# Designing a nanobody against Ycf40

The target is the Ycf40 protein of Cyanidioschyzon merolae.

Target sequence: MLVIYINGHLTLFKRVMTLQELLDFLKAPLHLITVELNGKVVPSGQWKSISLKSRDRLEIITFAPGG

Starting nanobody, numbered sequentially along the chain: QVQLQESGGGLVQAGGSLRLSCAASGSTSSILVTGWYRQAPGKEREFVAGIDLDGGTDYADSVKGRFTISRDNAKNTVYLQMNSLKPEDTAVYYCAVIVPREPSDYWTEANVDTYWGQGTQVTVSS

Backbone model:
């Protein structure tokens, strides 16, 4: 399973995933976000090639939150 | 609903070894993750090692190659083998388990319960 932090919150998934699969599962607005993995920005072209591992820290930063 | 008892702590010289045990009792069949954490005086509690229900393991960088987490499902017990101990490893060691409130493919802090042991002291003398 995958045990990670998303925006500082502990989150557990029953299966391992790539970064792209995680963002699709969360239904993130892919064109409106910047993603940092362990403190480093990950360009969208790399999201499919990155396999997340437990204790990864993911920051999903939304530009212009509609809120 | 889950009770945890740590054991195996003590005083050891630098370079020595200890094995900690975390025995779980109660409603243990749904434990998702068991982890070891430690807290030195004046410092925040930090992650040491974890093992998930699939047997996947993870370690803090400071202990990789020296510590090994393992599980005996028949005994509901998780172990932390600590080798090559350093004075910096001196802390109270806690085990913790994460238990889901409901079946799911996905959990957050809002739908799990975390249970903690009372801790066991490890002291590494130089």
């Amino acid at each position: 399973m995958l045990v990670i932090y998303i925006n500082g919150h502990l989150t557990l998934f029953k299966r391992v995933m790539t970064l792209q699969e995680l963002l699709d599962f969360l239904k993130a607005p892919l064109h409106l976000i910047t993603v940092e993995l362990n403190g480093k920005v990950v360009p969208s072209g790399q999201w499919k090639s990155i396999s997340l591992k437990s204790r990864d820290r993911l920051e999903i930063i939304t530009f212009a939150p509609g809120g | 609903q889950v009770q945890l008892q740590e054991s195996g702590g003590g005083l050891v010289q630098a370079g020595g070894s200890l094995r900690l045990s975390c025995a779980a009792s109660g409603s243990t069949s749904s434990i998702l993750v068991t982890g070891w954490y430690r807290q030195a005086p004046g410092k925040e509690r930090e992650f040491v090692a974890g093992i998930d229900l699939d047997g996947g393991t993870d370690y803090a960088d400071s202990v990789k190659g020296r510590f090994t987490i393992s599980r005996d499902n028949a005994k509901n017990t998780v172990y932390l083998q600590m080798n090559s101990l350093k004075p910096e490893d001196t802390a109270v060691y806690y085990c913790a388990v994460i238990v889901p409130r409901e079946p799911s493919d996905y959990w957050t802090e809002a739908n799990v319960d975390t249970y903690w042991g009372q801790g066991t002291q490890v002291t590494v003398s130089s």

All structures and binding effects here come from computation, not measurement.

## Binder positions 111 and 54

Problem: What does N111E do in the binder's CDR3?

Solution: The variant ranks higher and becomes the best design so far. Neither asparagine nor glutamate keeps a steady contact here, but nearby Glu109 gains packing against target His9 and a backbone hydrogen bond with target Leu10. The benefit may therefore be indirect.

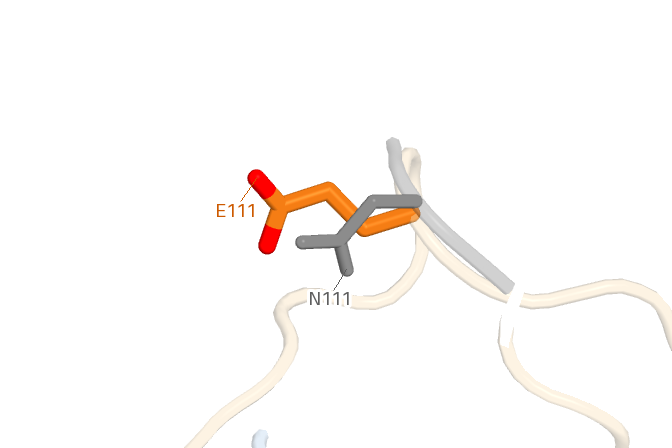
N111E, with the old side chain gray and the new one orange; target residues, blue in these close-ups, are too distant to appear. The close-ups each come from a single predicted structure, whose polar contacts are dashed; the text follows the consensus of the predictions, so the two can differ.

Problem: How does D54I in CDR2 fare?

Solution: The modelled interaction gets weaker, and Asp54 stays. The aspartate hydrogen-bonds to the backbone of target Met1, which an isoleucine side chain cannot do. Binder Leu32 also loses touch with target Leu12.

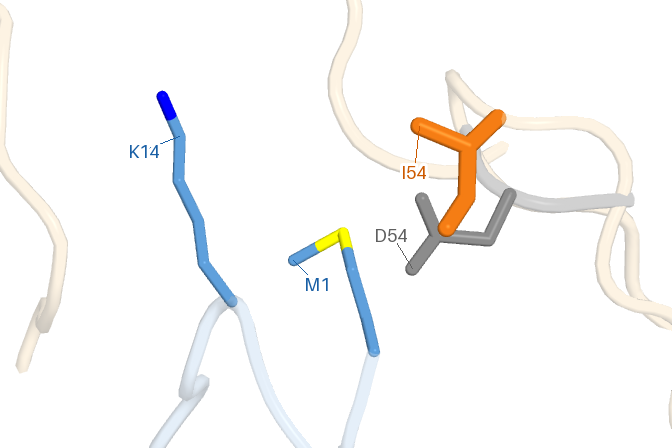
D54I beside target Met1 and Lys14.

## CDR3 around the target's Phe13

Problem: What happens when D105H, Y106R and V112Y arrive together?

Solution: The variant ranks far worse and is dropped. Beforehand, binder Asp105 pairs backbones with target Lys14, Tyr106 lies against target Phe13 and Phe25, and Val112 grazes target Leu12. The variant cannot be placed reliably, so its contacts are unknown and no single mutation takes the blame.

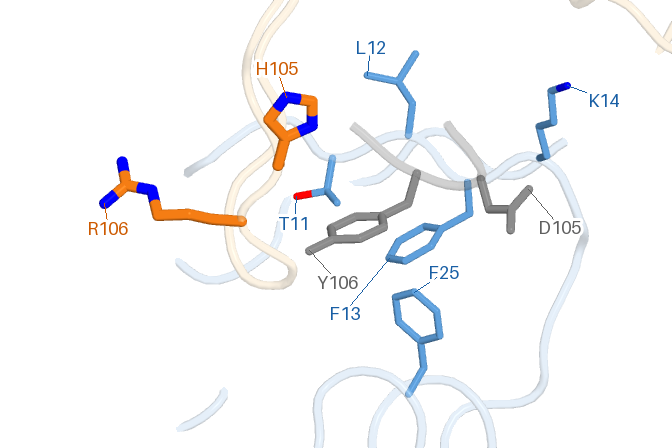
Y106R and D105H, overlaid on the earlier pose, near target Phe13, Lys14 and Phe25.

Problem: What about Y106E alone?

Solution: The predicted effect is strongly negative, so Tyr106 remains. Glutamate still reaches target Phe13 and Phe25, but a carboxylate is costly to strip of water and probably suits these nonpolar rings much less than tyrosine does.

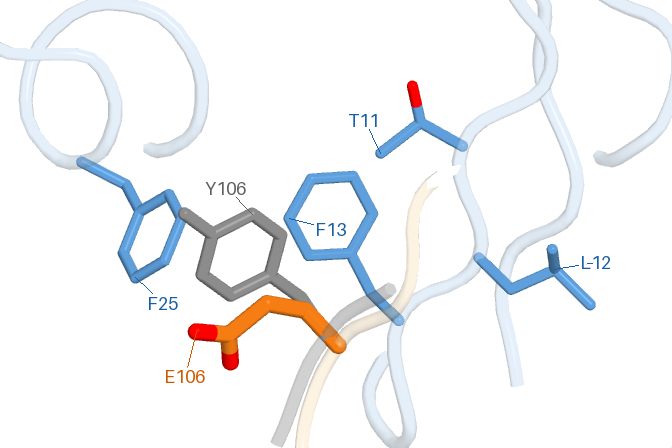
Y106E with target Phe13 and Phe25.

## CDR2 and CDR3 around Met1 and Lys14

Problem: How do L53S, P100A and E102R compare with the best design so far?

Solution: The combination is computed to be favorable, and all three are carried forward. Binder Leu53 rests against target Met1, whereas the small, polar Ser53 hydrogen-bonds to target Lys14. Binder positions 100 and 102 have no lasting contact before or after. The new bond is a plausible cause, but changes in loop flexibility or charge could also contribute.

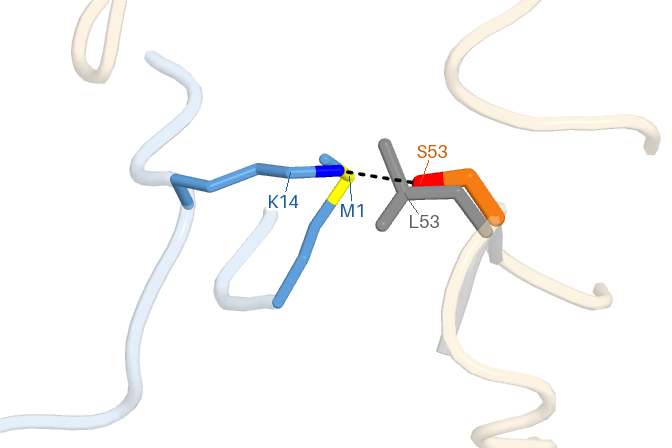
L53S near target Met1 and Lys14.

Problem: Does D52Y change the ranking?

Solution: It ranks about the same, and Asp52 is retained. The aspartate touches target Met1 and hydrogen-bonds to its backbone. Tyrosine gives up that bond but spreads across target Met1, Val3 and Ser54, so wider packing seems to offset the loss.

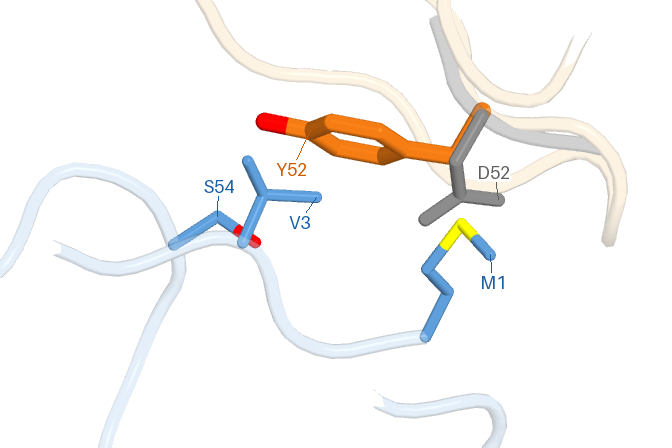
D52Y with target Met1, Val3 and Ser54.

Problem: How does Y106E behave in this newer background?

Solution: The variant ranks lower and is set aside. Binder Tyr106 now covers target Thr11 as well as Phe13 and Phe25, while glutamate reaches only the phenylalanines. Again the patch appears to prefer a broad ring to an acid.

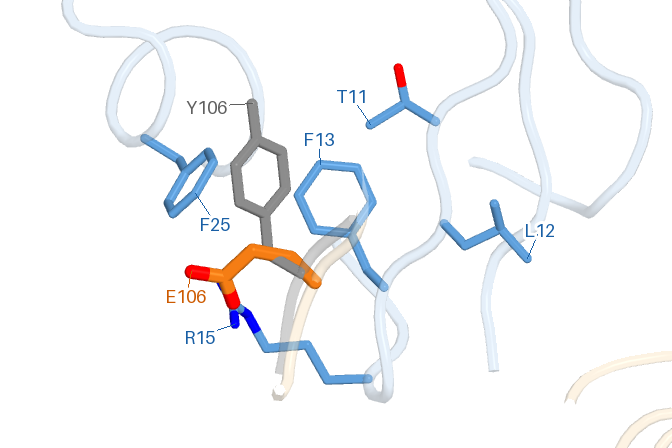
Y106E near target Thr11, Phe13 and Phe25.

Problem: What follows from D105M?

Solution: The predicted effect is neutral, so Asp105 stays. Both residues lean against target Lys14 and form the same backbone-to-backbone hydrogen bond with it. Main-chain pairing needs no particular side chain, which may explain why the charge is dispensable.

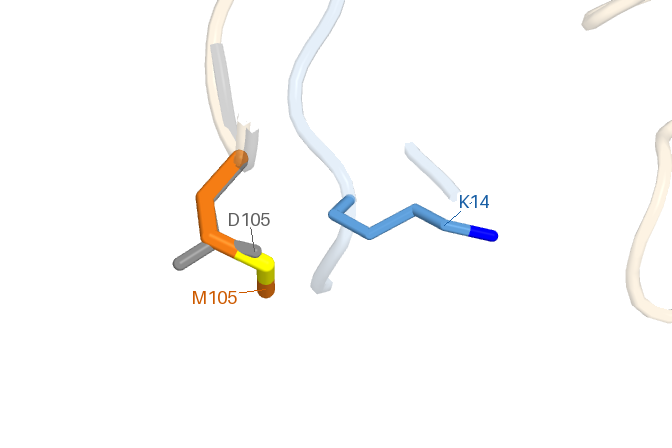
D105M next to target Lys14.

## The region of the target's Val3 and Ser54

Problem: What is the result of pairing D58Y with S104G?

Solution: The modelled interaction gets stronger, making this the best design so far. Binder Asp58 packs against target Arg55 and forms a salt bridge with it; Tyr58 instead sits against target Ser54. Binder Gly104 brushes target Lys14, where serine had no stable contact, and binder Val33 now meets target Val3. The salt bridge is evidently not essential, though the credit cannot be divided between the mutations.

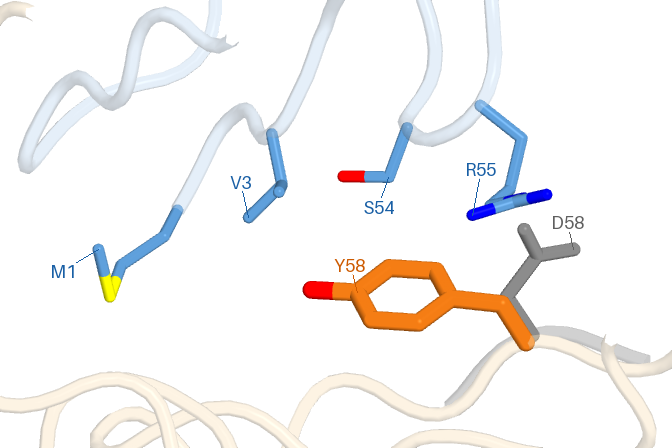
D58Y among target Val3, Ser54 and Arg55.

Problem: Where do V33I, S53D and D54N leave the design?

Solution: It ranks much lower, and none is kept. Binder Ile33 extends valine's contact with target Val3 to Met1 and Leu12, and Asp53 turns serine's hydrogen bond with target Lys14 into a salt bridge. Binder Asn54, however, only skims Met1 and Lys14, losing aspartate's bond to the Met1 backbone. That loss echoes D54I and may matter, although crowding by isoleucine is also possible.

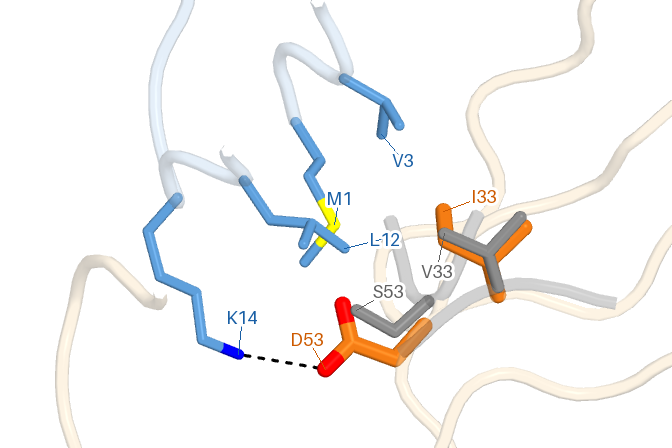
V33I and S53D with target Met1, Val3, Leu12 and Lys14.

Problem: What if Y58D and A100P restore two starting residues?

Solution: The pair is computed to be unfavorable and is discarded. Binder Asp58 makes only glancing contact with target Ser54 and Arg55, without recovering its salt bridge, and binder Val33 parts from target Val3. Position 100 still has no steady partner. Losing tyrosine's packing is a likely cause, but proline could also alter the loop.

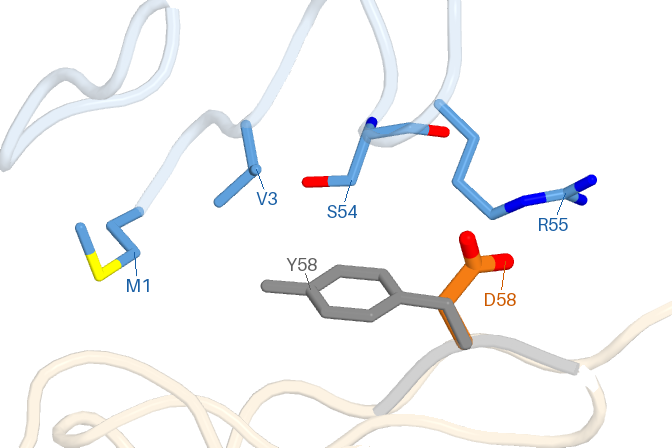
Y58D near target Val3, Ser54 and Arg55.

Problem: How do Y58R and G104N fare together?

Solution: The modelled interaction gets much weaker, so Tyr58 and Gly104 remain. Binder Arg58 still meets target Ser54, and Asn104, like glycine, just reaches target Lys14. Elsewhere, binder Val33 leaves target Val3, while Lys14 loses its hydrogen bond with binder Ser53 and its packing with Asp105. Arginine may be repelled by target Arg55, or a side chain at 104 may disturb CDR3.

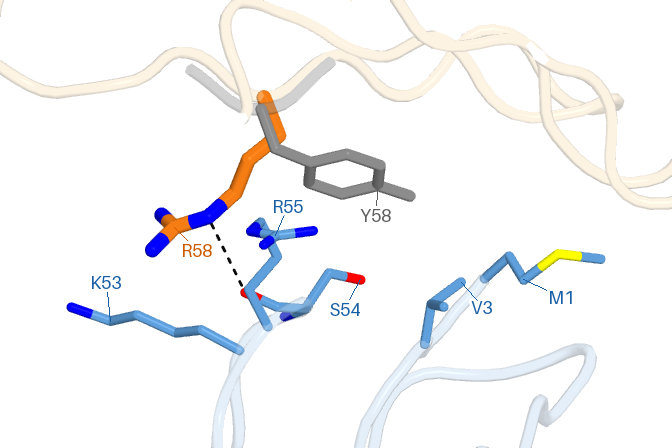
Y58R near target Lys53, Ser54 and Arg55.

## The target's strand from His9 to Phe13 and its neighbors

Problem: What does D52G do in combination with Y106E?

Solution: This variant ranks far worse and is not adopted. It removes both the Asp52 side chain that holds target Met1 and the Tyr106 ring covering target Thr11, Phe13 and Phe25. No trustworthy binding arrangement emerges. Since Y106E is already unfavorable alone, glycine's share is uncertain.

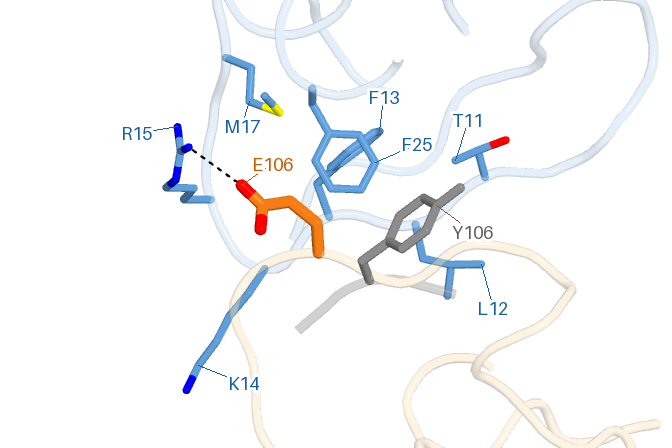
Y106E with target Thr11, Phe13 and Phe25.

Problem: What is the effect of E109Y?

Solution: The predicted effect is negative, and Glu109 stays. Tyrosine preserves the packing against target His9 and Leu10 and the main-chain pairing with Leu10. It lacks glutamate's additional hydrogen bonds to His9 and the Leu10 backbone, suggesting that the carboxylate's accepting oxygens matter here.

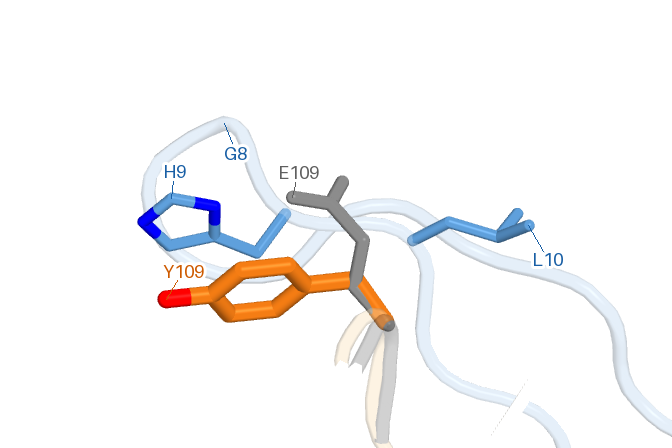
E109Y beside target His9 and Leu10.

Problem: How does the design respond to I98F and G104V?

Solution: It ranks much lower, so neither is carried forward. Binder Phe98 touches target Leu10 as isoleucine does, and Val104 stays at the fringe of target Lys14. Binder Tyr58 gains contact with target Val3, but Val33 loses it, and the hydrogen bonds from binder Ser53 to Lys14 and from Glu109 to target His9 disappear. Added bulk at either site may shift the loops.

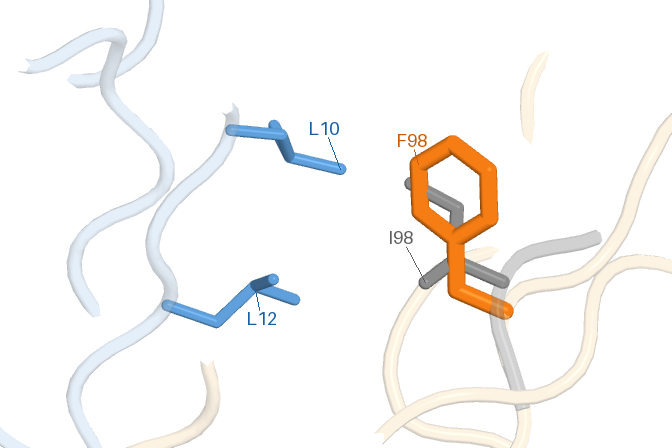
I98F near target Leu10 and Leu12.

Problem: What comes of Y58A, W107Y and T108A?

Solution: The set is computed to be strongly unfavorable and is rejected. Binder Ala58 gives up target Ser54 and scarcely reaches Arg55. Binder Tyr107 keeps tryptophan's packing and backbone bond with target Leu12 but loses Lys14, while position 108 skims target Leu10 either way. The links from binder Val33 to Val3, Asp52 to the Met1 backbone and Ser53 to Lys14 also vanish. Shrinking two aromatic residues may loosen the whole fit, though neither change is isolated.

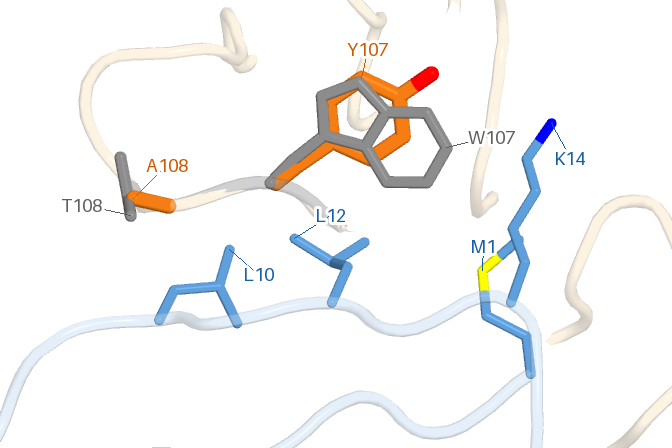
W107Y and T108A with target Leu10, Leu12 and Lys14.

## The whole interface

The best design overall carries L53S, D58Y, P100A, E102R, S104G and N111E. It ranks far better than the start, and its interface is predicted with confidence.

Final sequence: QVQLQESGGGLVQAGGSLRLSCAASGSTSSILVTGWYRQAPGKEREFVAGIDSDGGTYYADSVKGRFTISRDNAKNTVYLQMNSLKPEDTAVYYCAVIVARRPGDYWTEAEVDTYWGQGTQVTVSS

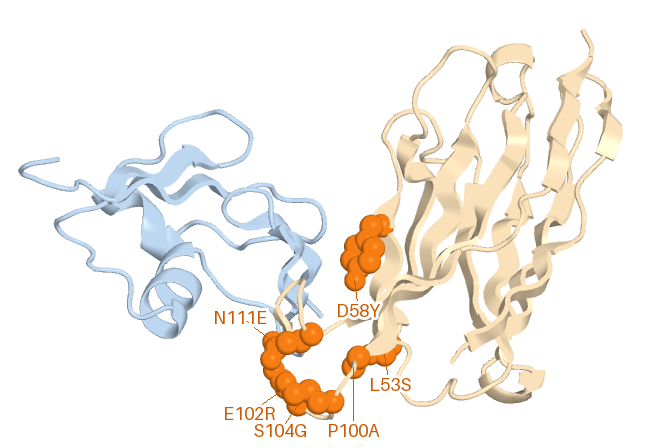
The final complex, with the target pale blue, the binder pale orange and the side chains changed from the start as orange spheres.

The predictions favor a CDR3 that pairs backbones with the target: binder positions 109, 107 and 105 bond to target Leu10, Leu12 and Lys14, respectively. Position 106 prefers an aromatic ring over target Phe13 and Phe25, and 109 prefers glutamate's hydrogen bonds at His9 and Leu10. Position 105 accepts aspartate or methionine.

At target Met1, the models favor a hydrogen-bond acceptor at binder position 54, while 52 can trade aspartate's bond for tyrosine's packing. Binder Leu32, Val33, Phe47 and Ile98 supply further packing. Glu111 helps without steady target contact. Ser53, Tyr58, Gly104 and Trp107 belong to the best-ranked arrangement, although none is tested alone.

The predictions argue against glutamate at binder position 106, isoleucine at 54 and tyrosine at 109. More tentatively, they discourage a larger residue at 104 and any replacement of Tyr58, since those mutations appear only in combinations.